Side-chain replacements in an antibody Fv modelled against adenylate kinase

The target was adenylate kinase from Burkholderiales, or possibly one domain of it: MTLFVSGVHAVGKTFVLGPVCKALRVRHATASQLIKEQRNLANWTVSRQVDDIEENQQALIAAVSRLADAEIPVVLDGHFVLRRGAGVHERIGVDTYVQLKIEGVLLLEAPTATVEERLRQRGDTTWTSSEIEAFSKMEREQAEHVCRQLNLPLVRLCTPTEFEVRDALTKLLRM

The starting Fv, with its heavy (H:) and light (L:) chains each numbered sequentially, was: VH: QVQLVQSGAEVKKPGASVKVSCKAFGYNFTEGALHWVRQAPGQGLEWVGWIRPIDGKTNYAQKFQGRVTMTRDTSISTAYMELSRLRSDDTAVYYCARLANVNQEEAIWGQGTMVTVSS VL: DIQMTQSPSSVSASVGDRVTIACRASESIYDWLNWYQQRPGKAPQLLIYAASNLASGVPSRFSGSGSGTDFTLTINSLQPEDFATYYCQQHFSRPYTFGGGTKLEIK

In silico complex, binder last:
Amino acid sequence: MTLFVSGVHAVGKTFVLGPVCKALRVRHATASQLIKEQRNLANWTVSRQVDDIEENQQALIAAVSRLADAEIPVVLDGHFVLRRGAGVHERIGVDTYVQLKIEGVLLLEAPTATVEERLRQRGDTTWTSSEIEAFSKMEREQAEHVCRQLNLPLVRLCTPTEFEVRDALTKLLRM
Amino acid sequence: QVQLVQSGAEVKKPGASVKVSCKAFGYNFTEGALHWVRQAPGQGLEWVGWIRPIDGKTNYAQKFQGRVTMTRDTSISTAYMELSRLRSDDTAVYYCARLANVNQEEAIWGQGTMVTVSS
Amino acid sequence: DIQMTQSPSSVSASVGDRVTIACRASESIYDWLNWYQQRPGKAPQLLIYAASNLASGVPSRFSGSGSGTDFTLTINSLQPEDFATYYCQQHFSRPYTFGGGTKLEIK
């Protein structure tokens, strides 16, 4: 069972998921960490003609497949939209989520001002308010598109408490 | 125009099998899932299961597990539901449908297929 | 399984009346609730999706409200074509169960 949790950068996703996943006794994994670990394995190779985005997606699929083979329930923390640079956004195709074998989606959202403040606290000044709004909209749209295409449950929560996140994940895990 | 067109009515004896087809028109057949829902005469709606045409994944209601098989042929945009070991209480109209979900404004139902199981 | 309890099972009303139909889930389904209208001898048709959104082409006299476990379909100023059976359905967790239906009859 793999559940996917998404949301715009600095929405608080990882901060909330750590404690909740411990309480539920499920594996919390971030897409970026799994990609990094997979690409550092001694036996990892790809064609020289595969671009960096495609290699990352292949690495993520391989890492998640290893966890699935071990029958470990996974809450995968990631995105539906890539930020390739300021104002440069790319939607991740549905086929990636088919191969990840995700069975449910939790989308975490927050008001633009909240996201902006959290990015500023991290020292990230590369986001404008209008870009945060655009990215958040695109993230939601792509989450809805993927869930529609794959007939997946989608729960959307705005600035949720840990209890609300735990409740949503508990229900999604029973599916 | 978007529509689902089902195969015609069937009369079967107990113990037989029935296979109902559902052909999709006017939308991307691989998008979402195709659901099967039945309605016994004078009764409410009962969910049977779904098939996801993009990869053929299925989910069946527990009461039909082991008796129902859902398949599809994407080359002709057609889904199938086969129900085996029929009994009289399987007499119903069987619908295929695209059901609405979050941000899906439309649901599309086939016209229904009457399956009568009698000796 | 998530049980959907629909009430009333039937209601008699006159053209122009306001009718309210309730649907209760045995556990939270968030806003993953649909409402359908079924006329005799016809397939069901979508009225409301995601608890409160009107489906395309549905008259504004229909409205849905609620989240979590308690949901309501309201029909303002009934018309002759509104006499039908109404079903709620949760689409959050399999099996995707329906309510038992509410038959709306002319008084």

All structures described here were predicted by computation, and all outcomes were calculated from their interfaces rather than measured.

1. The triple mutant H:R52Y + L:H91N + L:F92M ranked worse than the starting design. It exchanged a charged side chain in CDR-H2 for an aromatic one and removed two rings from CDR-L3. Neither design could be placed reliably on the target, so no contact explained the result and no single replacement could be blamed. The starting design remained the running best.

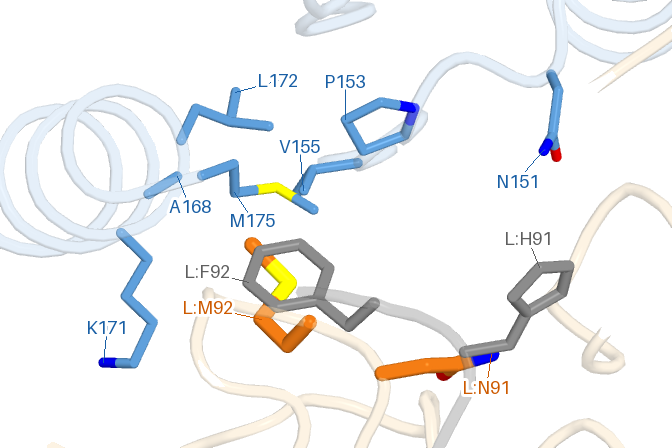
L:H91N and L:F92M are shown with target residues including P153, V155, K171 and M175, with old side chains in gray, new ones in orange and the target's in blue. Dashes in these pictures mark polar contacts in a single prediction; the description keeps to bonds found in a majority of the models.

2. L:S52T gave a predicted gain and became the running best. The Fv now adopted a well-defined position on the target, although the new CDR-L2 threonine, larger than serine by a methyl group, made no consistent contact with it. Any benefit was presumably indirect.

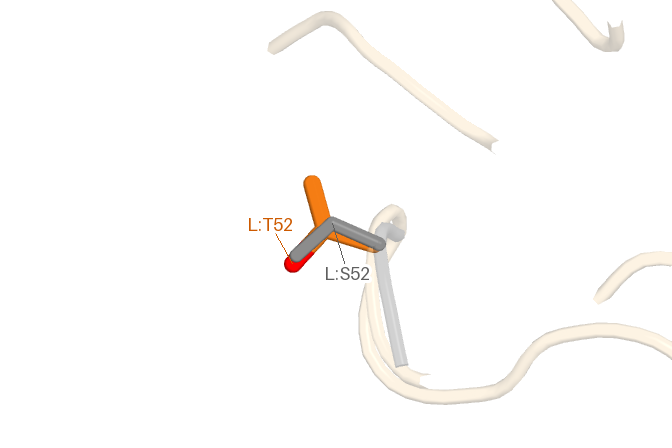
L:S52T is shown with the old binder laid onto the new pose and no target residue near enough to draw.

3. H:Q104E underperformed the running best in silico. The CDR-H3 glutamine had no persistent partner on the target, yet with glutamate the placement of the Fv became uncertain. Since the two side chains are nearly the same shape, the added negative charge was the likely cause, though the contacts did not show why.

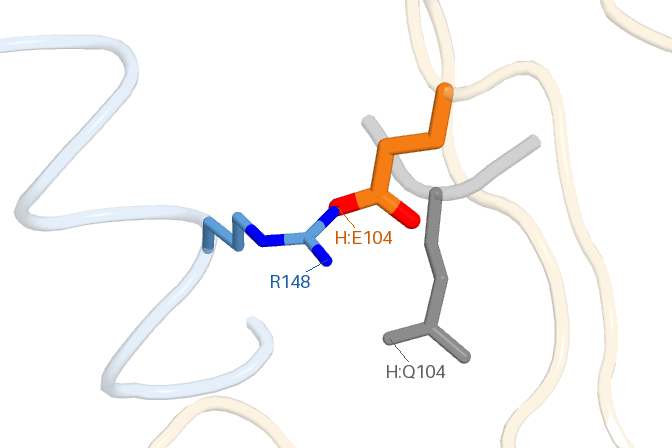
H:Q104E is shown beside target R148.

4. L:Y30F produced a large predicted loss. The CDR-L1 tyrosine had rested against target K171, whereas the phenylalanine mutant had no dependable binding mode. Only the hydroxyl group was removed, which suggested that it mattered in this version of the loop, although it had formed no identified hydrogen bond to the target.

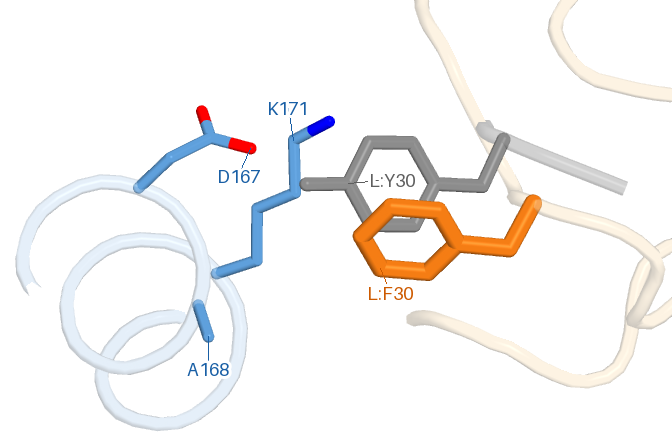
L:Y30F is shown with target D167, A168 and K171.

5. H:R52F was computed to be strongly unfavorable. The CDR-H2 arginine had lain against target L150 and donated a hydrogen bond to its backbone; with phenylalanine, no reliable complex emerged. A phenyl ring can pack against leucine but cannot supply that bond, so the position appeared to need the reach and polar tip of arginine.

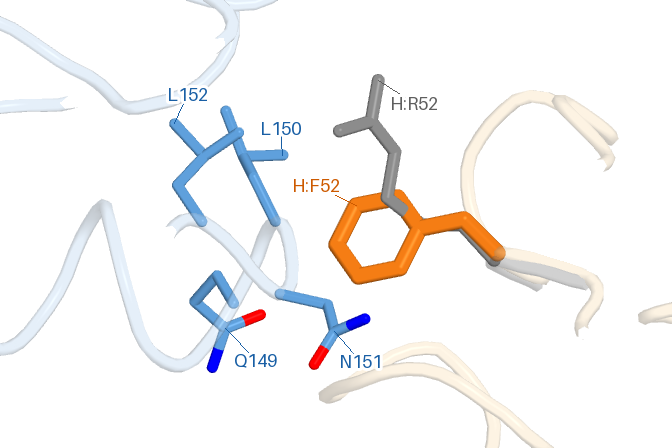
H:R52F is shown with the mutant laid onto the earlier design's pose, near target Q149, L150, N151 and L152.

6. With H:E31K, the design ranked far worse than the running best. The CDR-H1 glutamate had formed a salt bridge with target R148 and packed against both R148 and Q149 in a helix. Lysine left the binding mode unresolved, plausibly because it turned an attraction to the arginine into a repulsion.

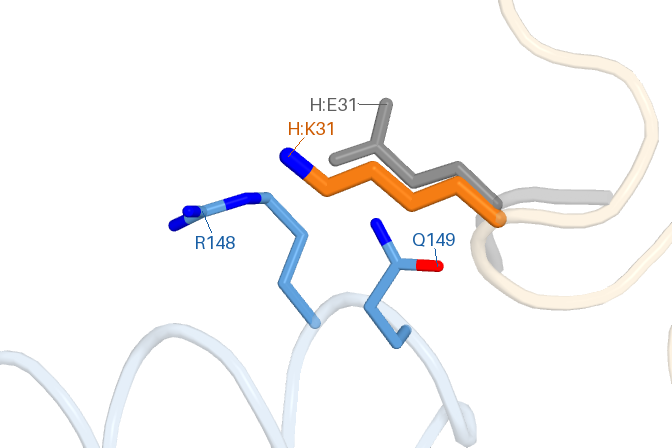
H:E31K is shown with the mutant laid onto the earlier design's pose, beside target R148 and Q149.

7. H:N103E underperformed by a wide margin in silico. The CDR-H3 asparagine had hydrogen-bonded to the backbone of target L152, and the mutant could no longer be positioned with confidence. Glutamate is longer and lacks the amide donor, and its charge may also have been unwelcome near target E144.

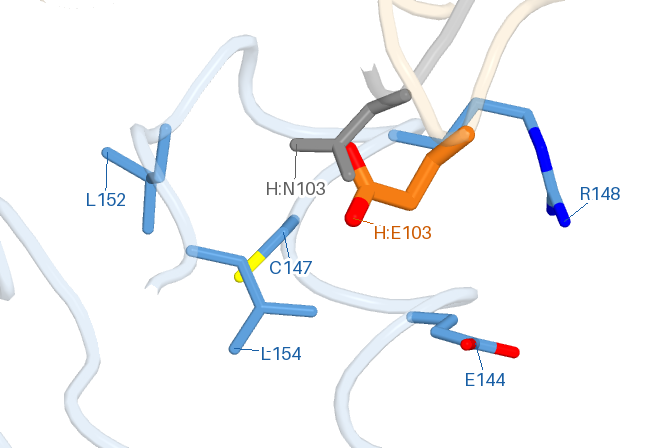
H:N103E is shown among target E144, C147, R148, L152 and L154.

8. H:E31Y led to a large predicted loss. The salt bridge to target R148 and the packing against R148 and Q149 gave way to an ill-defined complex. Because a neutral aromatic residue, like lysine, fared badly here, repulsion alone could not explain both mutants. Loss of the carboxylate, or a poor fit for longer side chains, was the more consistent reading.

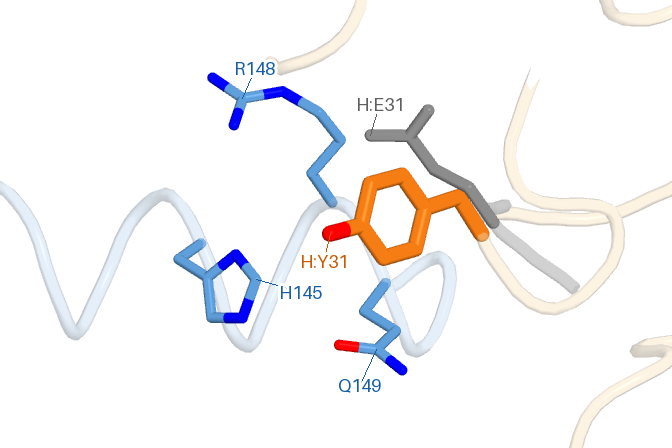
H:E31Y is shown with target H145, R148 and Q149.

9. L:Y30F + L:W32L + L:A55G outperformed the running best in silico, and all three replacements were carried forward. Where L:Y30 had met only target K171, L:F30 also reached the nonpolar V155 and A168. L:L32 kept the tryptophan's contact with target P153 but gave up M175, while position L:55 had no lasting contact before or after. Elsewhere, H:N103 gained a hydrogen bond to target E144, and L:S28 settled against K171. Since L:Y30F alone had been strongly unfavorable, its effect evidently depended on its companions. The smaller leucine may have let the ring move onto the hydrophobic patch, but no mutant isolated the source of the gain.

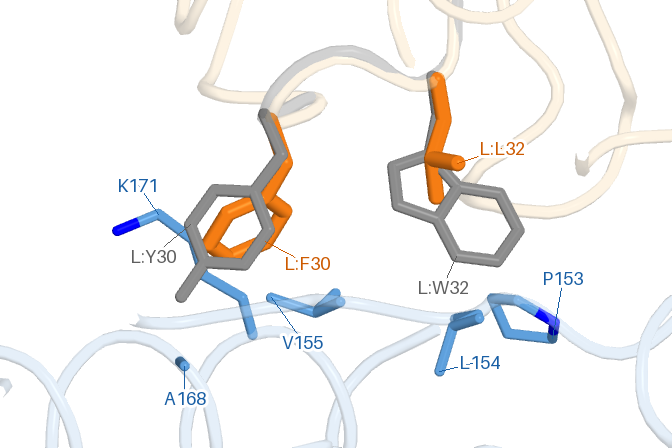
L:Y30F and L:W32L are shown with the old binder laid onto the new pose, near target P153, L154, V155, A168 and K171.

10. L:I29V was computed to be favorable and joined the running best. Neither isoleucine nor valine engaged the target consistently, so the contacts offered no explanation. This CDR-L1 position usually points into the antibody, and trimming it may have adjusted the loop that presents L:F30.

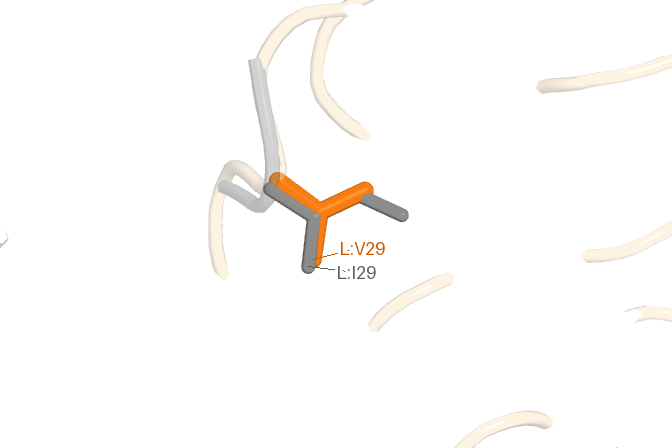
L:I29V is shown with no target residue within drawing distance.

11. H:E105A left the ranking essentially unchanged and was not retained. Neither side chain at this CDR-H3 position had a regular partner on the target. A salt bridge between H:K57 and target E103 disappeared without evident cost, suggesting that this pairing contributed little.

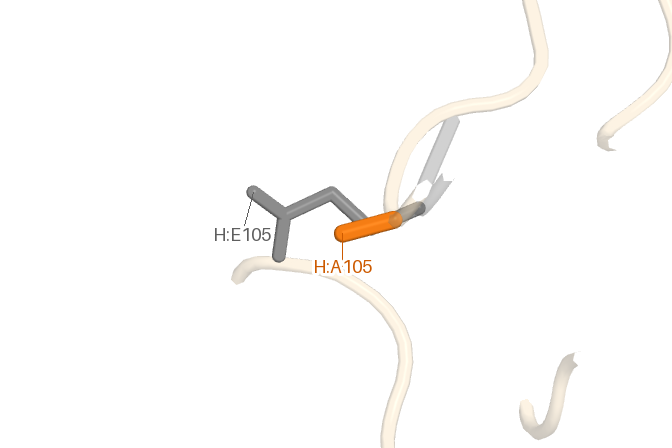
H:E105A is shown without target residues, none being close enough to draw.

12. For H:I54Q, the predicted loss was large. The CDR-H2 isoleucine had grazed target V98, Q149 and L150, and glutamine made similarly light contact with V94, V98 and L150. L:F92 gained packing against target P153, while the salt bridge from H:K57 to target E103 was lost. That bridge had seemed dispensable in the preceding mutant, so a likelier cause was the placement of a polar amide against a mostly hydrophobic surface.

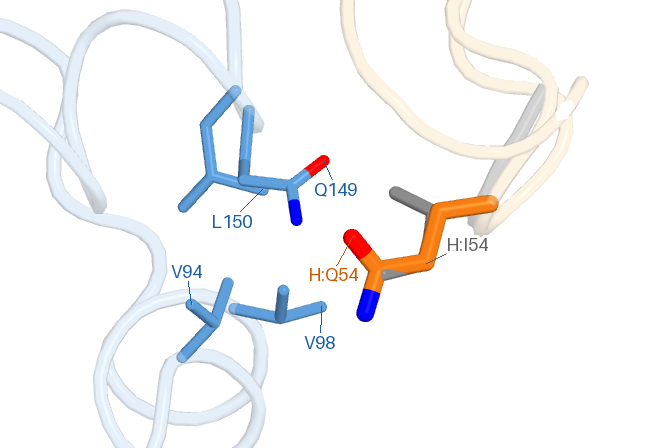
H:I54Q is shown with target V94, V98, Q149 and L150.

13. H:V102I ranked far worse than the running best. Isoleucine preserved the valine's packing against target E144 and L154, but the hydrogen bond from this CDR-H3 residue's backbone to target R148 was lost. The extra carbon probably displaced the main chain in a tight site, showing how a conservative replacement can disturb a bond that the side chain itself does not make.

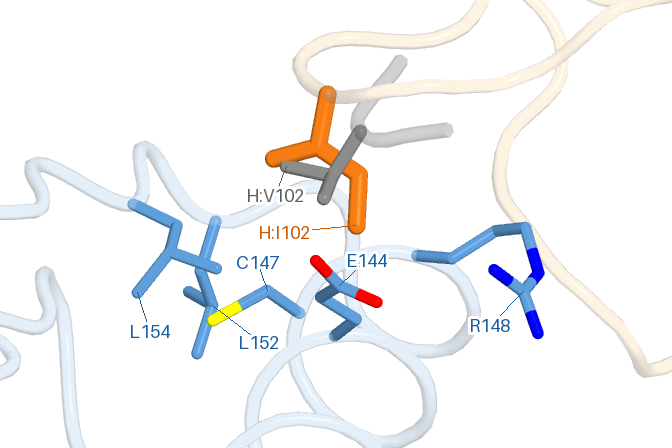
H:V102I is shown amid target E144, C147, R148, L152 and L154.

14. L:R94N yielded a predicted gain and was kept. The CDR-L3 arginine had only brushed target E103 and M175, and asparagine made no sustained contact. The salt bridge between H:K57 and target E103 again disappeared. No new contact accounted for the gain, though removing a long, charged side chain with no firm partner may have eased the fit.

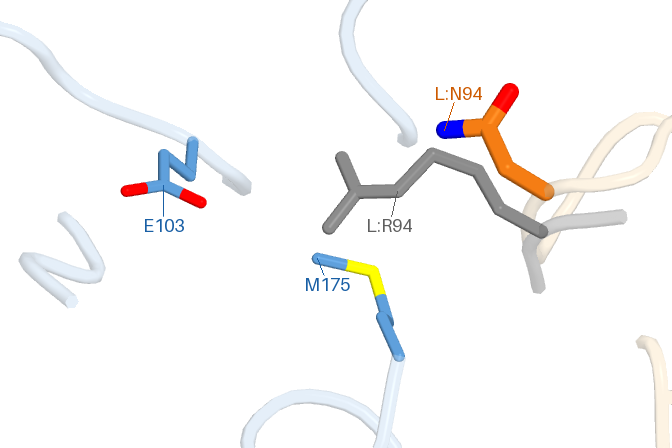
L:R94N is shown with target E103 and M175.

The overall best design carried L:I29V + L:Y30F + L:W32L + L:S52T + L:A55G + L:R94N. It ranked far better than the start and had a confidently predicted interface. Its sequence was: VH: QVQLVQSGAEVKKPGASVKVSCKAFGYNFTEGALHWVRQAPGQGLEWVGWIRPIDGKTNYAQKFQGRVTMTRDTSISTAYMELSRLRSDDTAVYYCARLANVNQEEAIWGQGTMVTVSS VL: DIQMTQSPSSVSASVGDRVTIACRASESVFDLLNWYQQRPGKAPQLLIYAATNLGSGVPSRFSGSGSGTDFTLTINSLQPEDFATYYCQQHFSNPYTFGGGTKLEIK

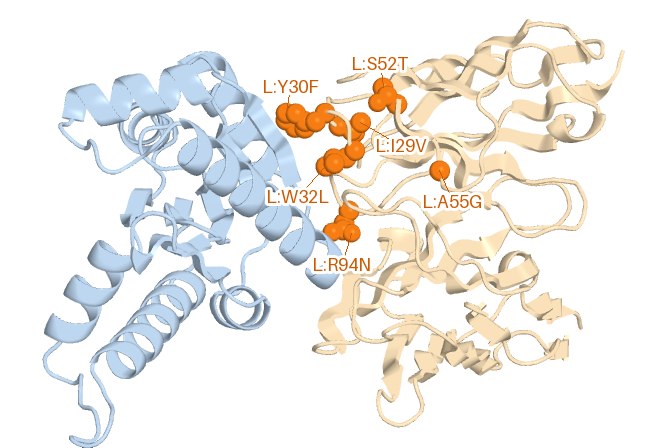
The whole final complex is shown with the target in pale blue, the binder in pale orange and the side chains that differ from the start as orange spheres.

Taken together, the predictions favored a binder with two chemically distinct surfaces. The heavy chain met the target's E144 to L150 helix and the residues just beyond it through hydrogen bonds and close packing. H:R52 bonded to the backbone of target L150, H:N101 to N151 and H:N103 to E144, while the backbone of H:G32 paired with that of Q149. H:V102 fitted against target E144, C147, R148 and L154, with its backbone bonded to R148. H:E31, H:A33 and H:Q104 lay against target Q149, N151 and R148, respectively. Among the residues tried, the preferred ones were a long donor at H:52, a compact valine at H:102, neutral amides at H:103 and H:104, and a hydrophobic side chain at H:54. Glutamate was preferred at H:31, although its earlier salt bridge was not among the final contacts.

The light chain covered a largely nonpolar patch spanning a strand and a second helix. L:F30 packed against target V155, A168 and K171, L:L32 against P153, and L:F92 against P153, V155, K171, L172 and M175. L:S28 and L:S93 added contacts with target K171 and M175, respectively. Here the predictions favored phenylalanine at L:30 when accompanied by leucine at L:32 and glycine at L:55, along with valine at L:29, threonine at L:52 and asparagine at L:94 outside the direct contacts. They argued against added negative charge at H:103 or H:104, lysine or tyrosine at H:31, a ring at H:52, a polar amide at H:54 and extra bulk at H:102, and they gave little reason to preserve the salt bridge to target E103.